# An antibody Fv against a DUF3081 domain-containing protein

The starting design is an antibody Fv modelled across a helix and the neighboring strands and loops of a DUF3081 domain-containing protein from Alteromonadales. All structures and binding effects described here are predictions from computed interfaces, not measurements.

Target sequence: MKNQLDVSGLLAAFNKISQYGQRTESGYKLDGIEASSDFDGYTVYLSDGVSQLTVFFHNKYQLDTPDNAASERLLNKLTYIQTHEY

Starting design: VH: QVQLVQSGAEVAKPGTSVKLSCKASGYTLDLSSSQWVKQRPGQGLEWIGTIKDWIGKKGYAQKFQGKATLTADKSSKTVYMHLSSLASEDSAVYYCARWEIFDGELYIYWGQGTSVTVSS VL: DIVMTQSHLSMSTSLGDPVSITCKASQDVSDKLAWYQQKPGQSPRRLIYSNTERQIGVPDRFTGSGAGTDFTFTISSVQAEDLAVYYCQQTSRRQLTFGGGTKLEIK

Numbering is sequential along each chain. Binder residues are marked heavy or light, and all others belong to the target.

Heavy L29, heavy L31 and heavy I101 lie against the target helix around F14. Heavy K52, heavy W99 and heavy L106 follow the stretch from S37 to V44, while heavy I55 rests on R23. Light K32 and light E53 form salt bridges with D40 and K60, respectively.

## CDR-H3 and CDR-H2

The first trial, heavy W99->F, is computed to be unfavorable. The tryptophan lies against S37, G41 and V44, and phenylalanine may be too small to replace it, although the variant cannot be placed reliably enough to tell.

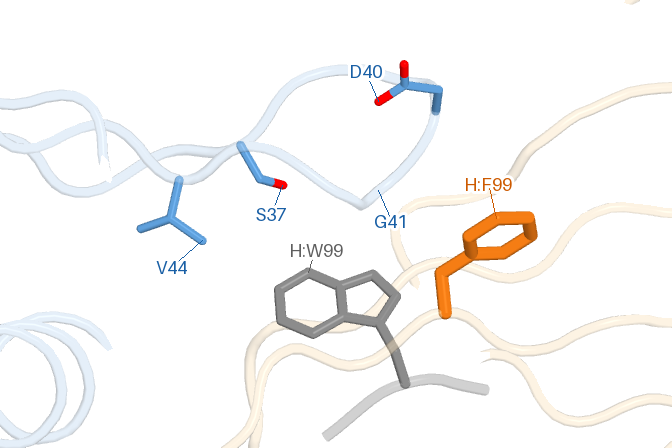
Heavy W99->F is shown near S37, D40, G41 and V44, with the old side chain gray, the new one orange and target residues blue. Here and below, any dashes link polar atoms that lie close in one sampled model; some don't hold up in repeat predictions, and the text doesn't count them.

Pairing heavy D53->Y with heavy I101->Q is computed to be neutral, so the start remains the baseline. Glutamine trades packing on L11, F14, N15 and F57 for a hydrogen bond to the F56 backbone, while heavy position 53 makes no consistent contact in either form. The two mutations could be offsetting each other.

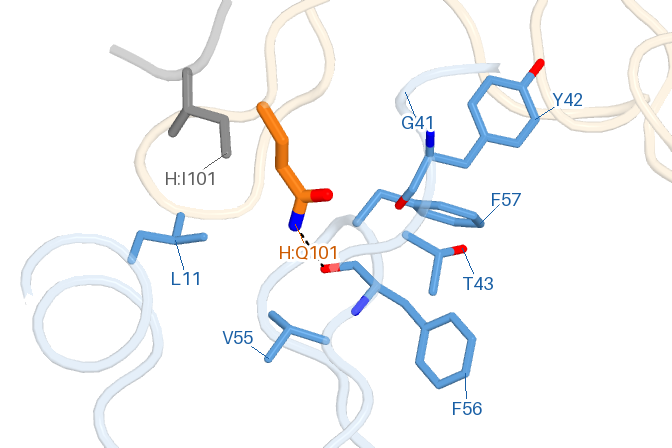
Heavy I101->Q is shown with L11, F56 and F57.

Heavy I55->W is computed to be favorable and becomes the baseline. Isoleucine reaches only R23, whereas the broad indole also covers G27 and Y28, which plausibly explains the gain in this background.

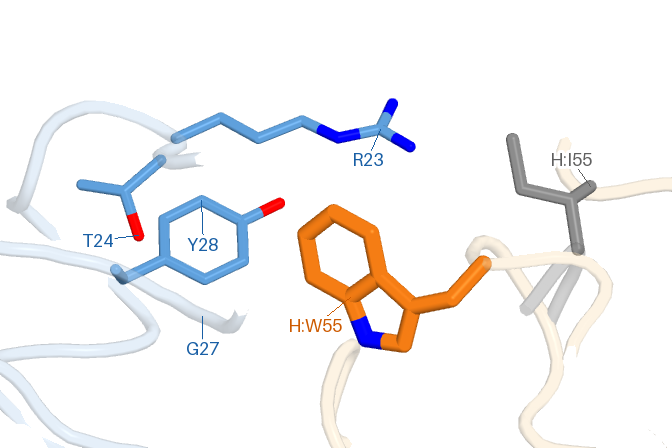
Heavy I55->W is shown with R23, G27 and Y28.

## CDR-H1 and the surface around Y42 and H58

Together, heavy D30->L and light Y49->I are computed to be unfavorable. The aspartate loses its hydrogen bond to Y28 and the tyrosine its bond to H58; leucine instead meets N15, and isoleucine Y42 and F57. Either lost polar contact could account for the cost.

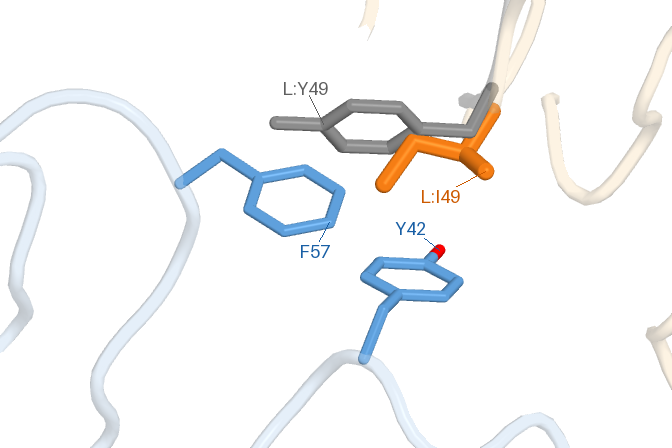
Light Y49->I is shown with Y42 and F57.

For heavy D30->I with light S50->V, the computed effect is also unfavorable. Valine settles against Y42 and F57, where serine only grazes Y42, but heavy position 30 leaves Y28 for F14 and the pose shifts. Both trials at this position suggest a role for the aspartate, though neither isolates it.

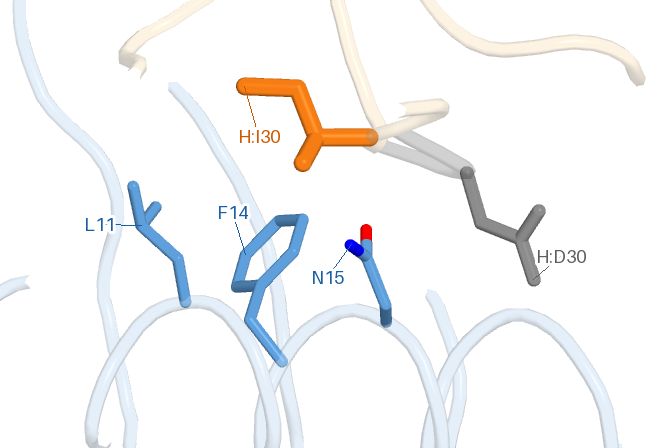
Heavy D30->I is shown with L11, F14 and N15.

Heavy E105->I is computed to be strongly unfavorable. Glutamate only brushes L11 and H58, and the variant yields no dependable pose, so the contacts do not explain the penalty.

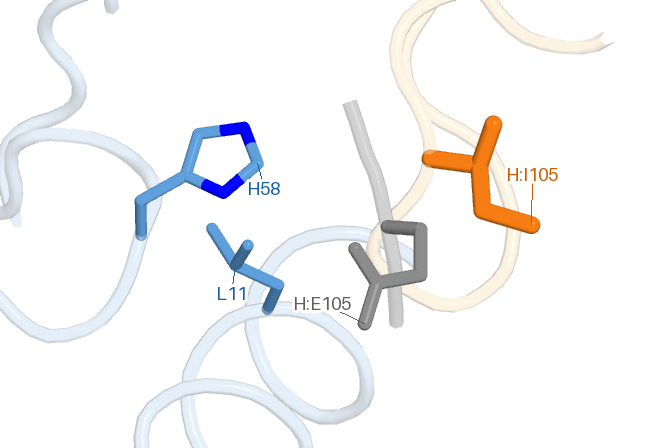
Heavy E105->I is shown with L11 and H58.

## CDR-L3 and the heavy-chain loops

The combination of heavy D53->Y, heavy W55->K and light T91->S is computed to be strongly favorable, and all three are carried forward. Threonine packs against D40 and Y42, whereas the smaller serine hydrogen-bonds to D40. Heavy Y53 still has no stable partner. Lysine gives up most of the tryptophan's contacts, but neighboring heavy W54 takes over R23 and Y28, suggesting that either position can supply a ring to this surface. No single mutation can be credited.

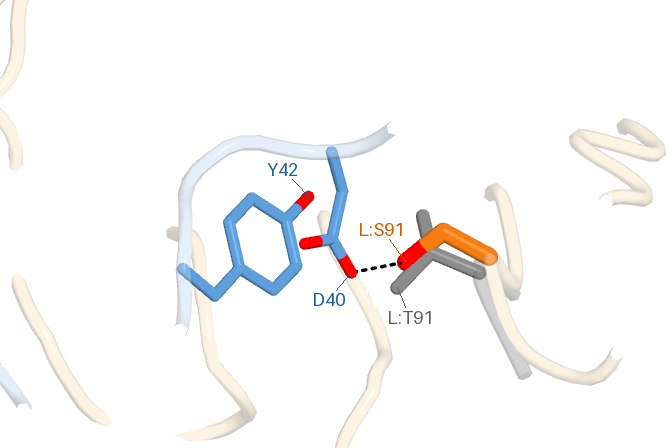
Light T91->S is shown with D40 and Y42.

On this baseline, heavy I101->L is computed to be strongly unfavorable. Leucine keeps L11 and F57 but turns toward V44, V55 and F56, losing F14 and a backbone hydrogen bond to N15. CDR-H1 also loses bonds to S18 and Y28. Since the residues are isomers, shape probably matters more here than hydrophobicity alone.

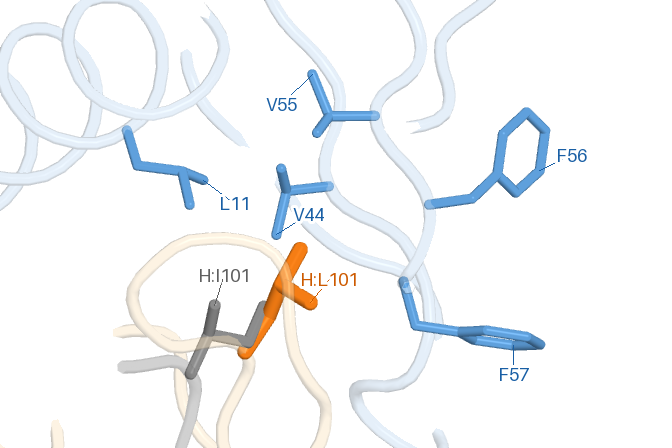
Heavy I101->L is shown with L11, V44, V55, F56 and F57.

Light L96->D is likewise computed to be strongly unfavorable. Neither residue consistently touches the target, so the cause is presumably indirect. This position usually lies between the variable domains, where a charge could disturb the loops' support.

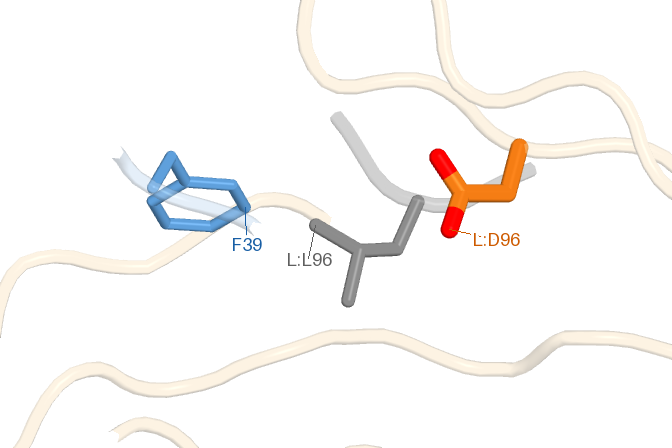
Light L96->D is shown with F39.

## The R23 loop and the H58 edge

When heavy W54->Y accompanies heavy W99->L, the result is computed to be strongly unfavorable. Tyrosine keeps the packing around R23 and Y28 and adds hydrogen bonds to the T24, E25 and G27 backbones. Leucine, however, loses S37, G41 and the bond to the F39 backbone, and hardly reaches D40. Given the first trial, losing heavy W99 is the likelier cause.

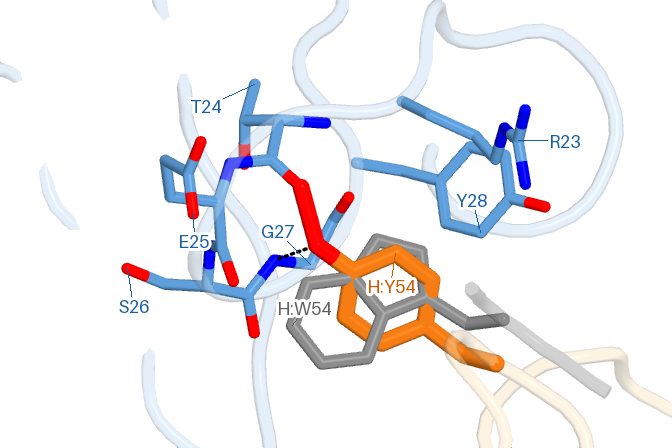
Heavy W54->Y is shown with R23 through Y28.

Light E53->A is computed to make little difference and is not retained. Alanine still touches H58 but forms neither the hydrogen bond to it nor the salt bridge with K60. Competition from water may leave those interactions with little net value.

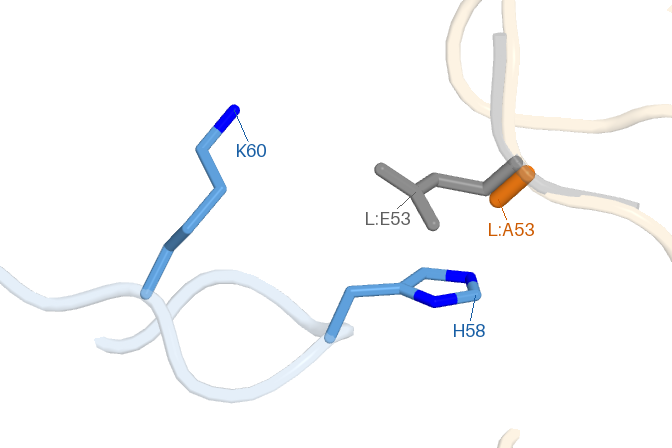
Light E53->A is shown with H58 and K60.

A trial combining heavy W54->Q, heavy K55->Q and light Y49->V is computed to be unfavorable. Heavy Q54 keeps Y28 and forms a backbone hydrogen bond to R23, but lacks the ring's packing on R23, S26 and G27. Heavy Q55 merely skims this loop, and valine preserves contact with Y42 and F57. Lost aromatic cover is a plausible explanation.

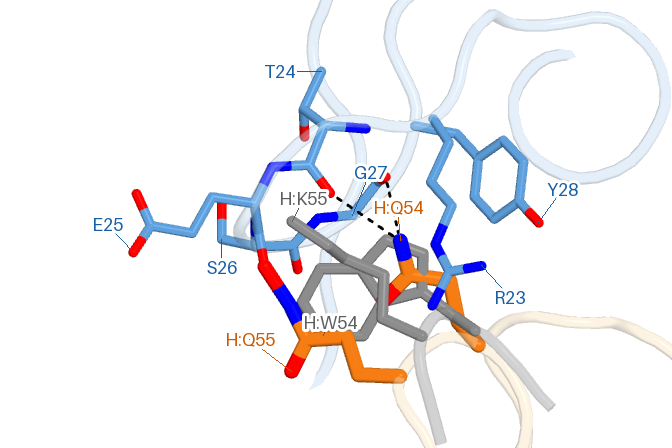
Heavy W54->Q and heavy K55->Q are shown with R23 through Y28.

Heavy L29->S, heavy K55->M and light Y49->N are jointly computed to be strongly unfavorable. Serine relinquishes N15 and S18, and asparagine keeps Y42 but loses F57. Methionine gains G27 and a backbone bond to R23 in a shifted pose. Thinner packing at two separate sites may outweigh that gain.

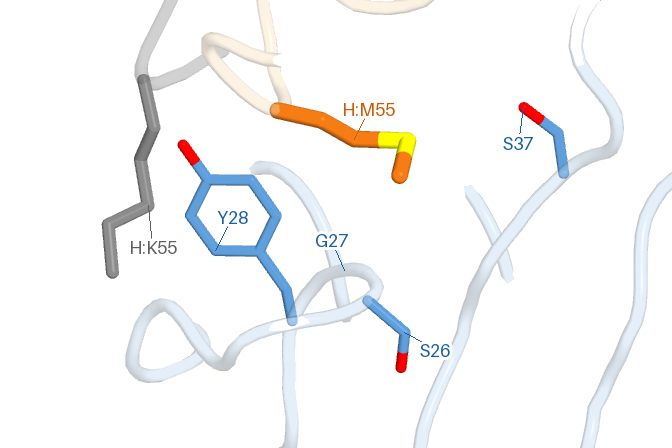
Heavy K55->M is shown with S26, G27, Y28 and S37.

With heavy T28->K and light E53->Y, the computed effect is again strongly unfavorable. The threonine has no regular target contact, and the glutamate's bonds to H58 and K60 already appear dispensable. The added charge or bulk may be responsible, but there is no trustworthy pose to show how.

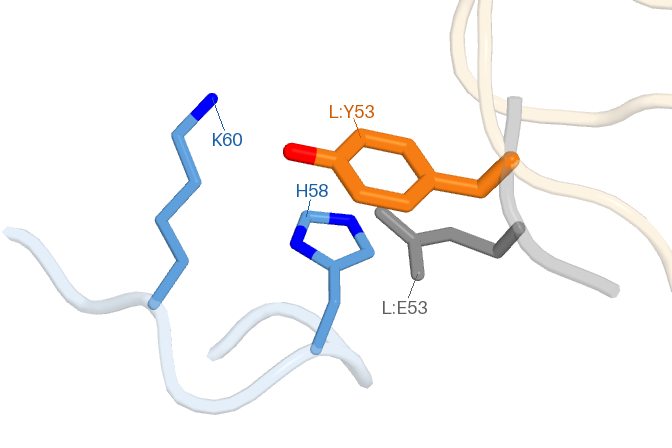
Light E53->Y is shown with H58 and K60.

## The segment from S37 to T43

Light K32->R with light Y49->F is computed to be favorable, and both join the baseline. Arginine retains lysine's salt bridges with D38 and D40, adding packing against D38 and Y42 and a hydrogen bond to T43. Its broad, positive guanidinium group seems suited to this acidic loop. Phenylalanine keeps Y42 and F57 and adds H58, so either mutation may contribute.

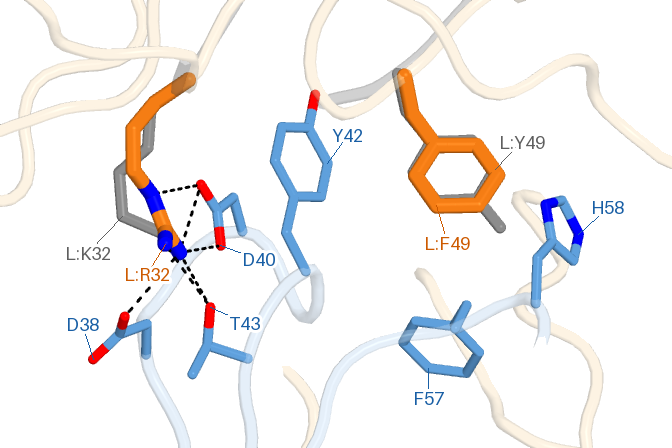
Light K32->R and light Y49->F are shown with D38, D40, Y42, T43, F57 and H58.

The pair heavy L31->M and heavy K52->V is computed to be strongly unfavorable. Methionine holds F14, S18 and Y28 but loses A35 and the backbone bond to S37. Valine loses lysine's bonds to S37 and scarcely meets F39. Both mutations thus loosen contact with the same serine, a likely source of the penalty.

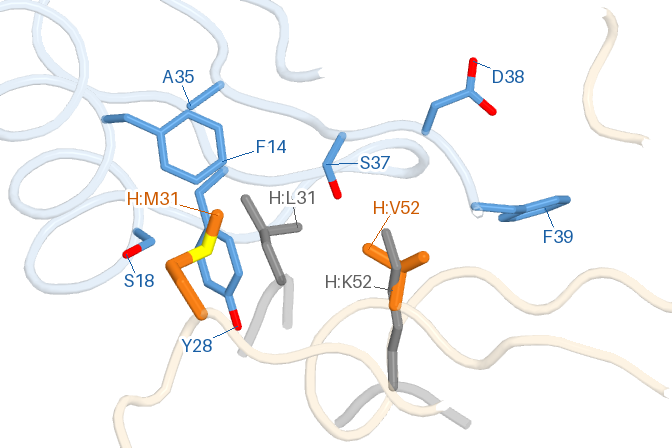
Heavy L31->M and heavy K52->V are shown with F14, Y28, A35, S37 and F39.

Alone, heavy K52->I is computed to be strongly unfavorable. Isoleucine still lies against F39 but cannot donate lysine's hydrogen bonds to the S37 backbone and side chain, and heavy S33 and heavy W54 lose bonds to the target backbone too. The long, amine-tipped side chain probably helps hold this region in register.

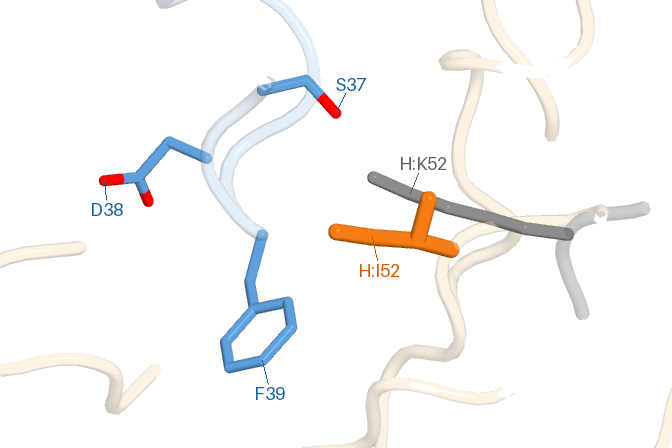
Heavy K52->I is shown with S37, D38 and F39.

## The interface as a whole

The best design of the series carries heavy D53->Y, heavy I55->K, light K32->R, light Y49->F and light T91->S. Relative to the start it is computed to be strongly favorable, with a confidently predicted interface.

Final design: VH: QVQLVQSGAEVAKPGTSVKLSCKASGYTLDLSSSQWVKQRPGQGLEWIGTIKYWKGKKGYAQKFQGKATLTADKSSKTVYMHLSSLASEDSAVYYCARWEIFDGELYIYWGQGTSVTVSS VL: DIVMTQSHLSMSTSLGDPVSITCKASQDVSDRLAWYQQKPGQSPRRLIFSNTERQIGVPDRFTGSGAGTDFTFTISSVQAEDLAVYYCQQSSRRQLTFGGGTKLEIK

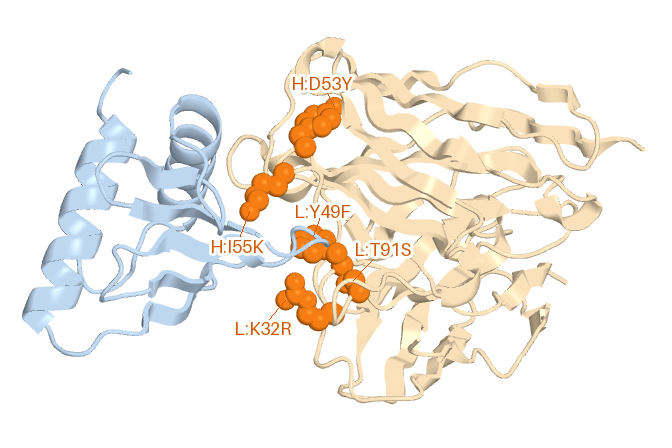
The final complex is shown with the target pale blue, the binder pale orange and side chains that differ from the start as orange spheres.

The predictions favor a binder that surrounds the target's S37 to T43 segment with hydrogen-bond donors and close packing. Single mutations support lysine at heavy 52 and tryptophan at heavy 99, along with isoleucine over leucine at heavy 101 beside the helix. Arginine at light 32 and serine at light 91 suit the acidic loop, although each is tested only in combination.

Further out, the predictions favor an aromatic ring over R23 to Y28, supplied by heavy 54 or 55. Combined mutations point more tentatively to leucines at heavy 29 and 31, aspartate at heavy 30, and an aromatic residue at light 49 against Y42 and F57. The salt bridge to K60 appears optional. The changes to avoid are aliphatic replacements at heavy 52, smaller residues at heavy 99, isoleucine at heavy 105 and aspartate at light 96, even though the last two positions make little direct contact with the target.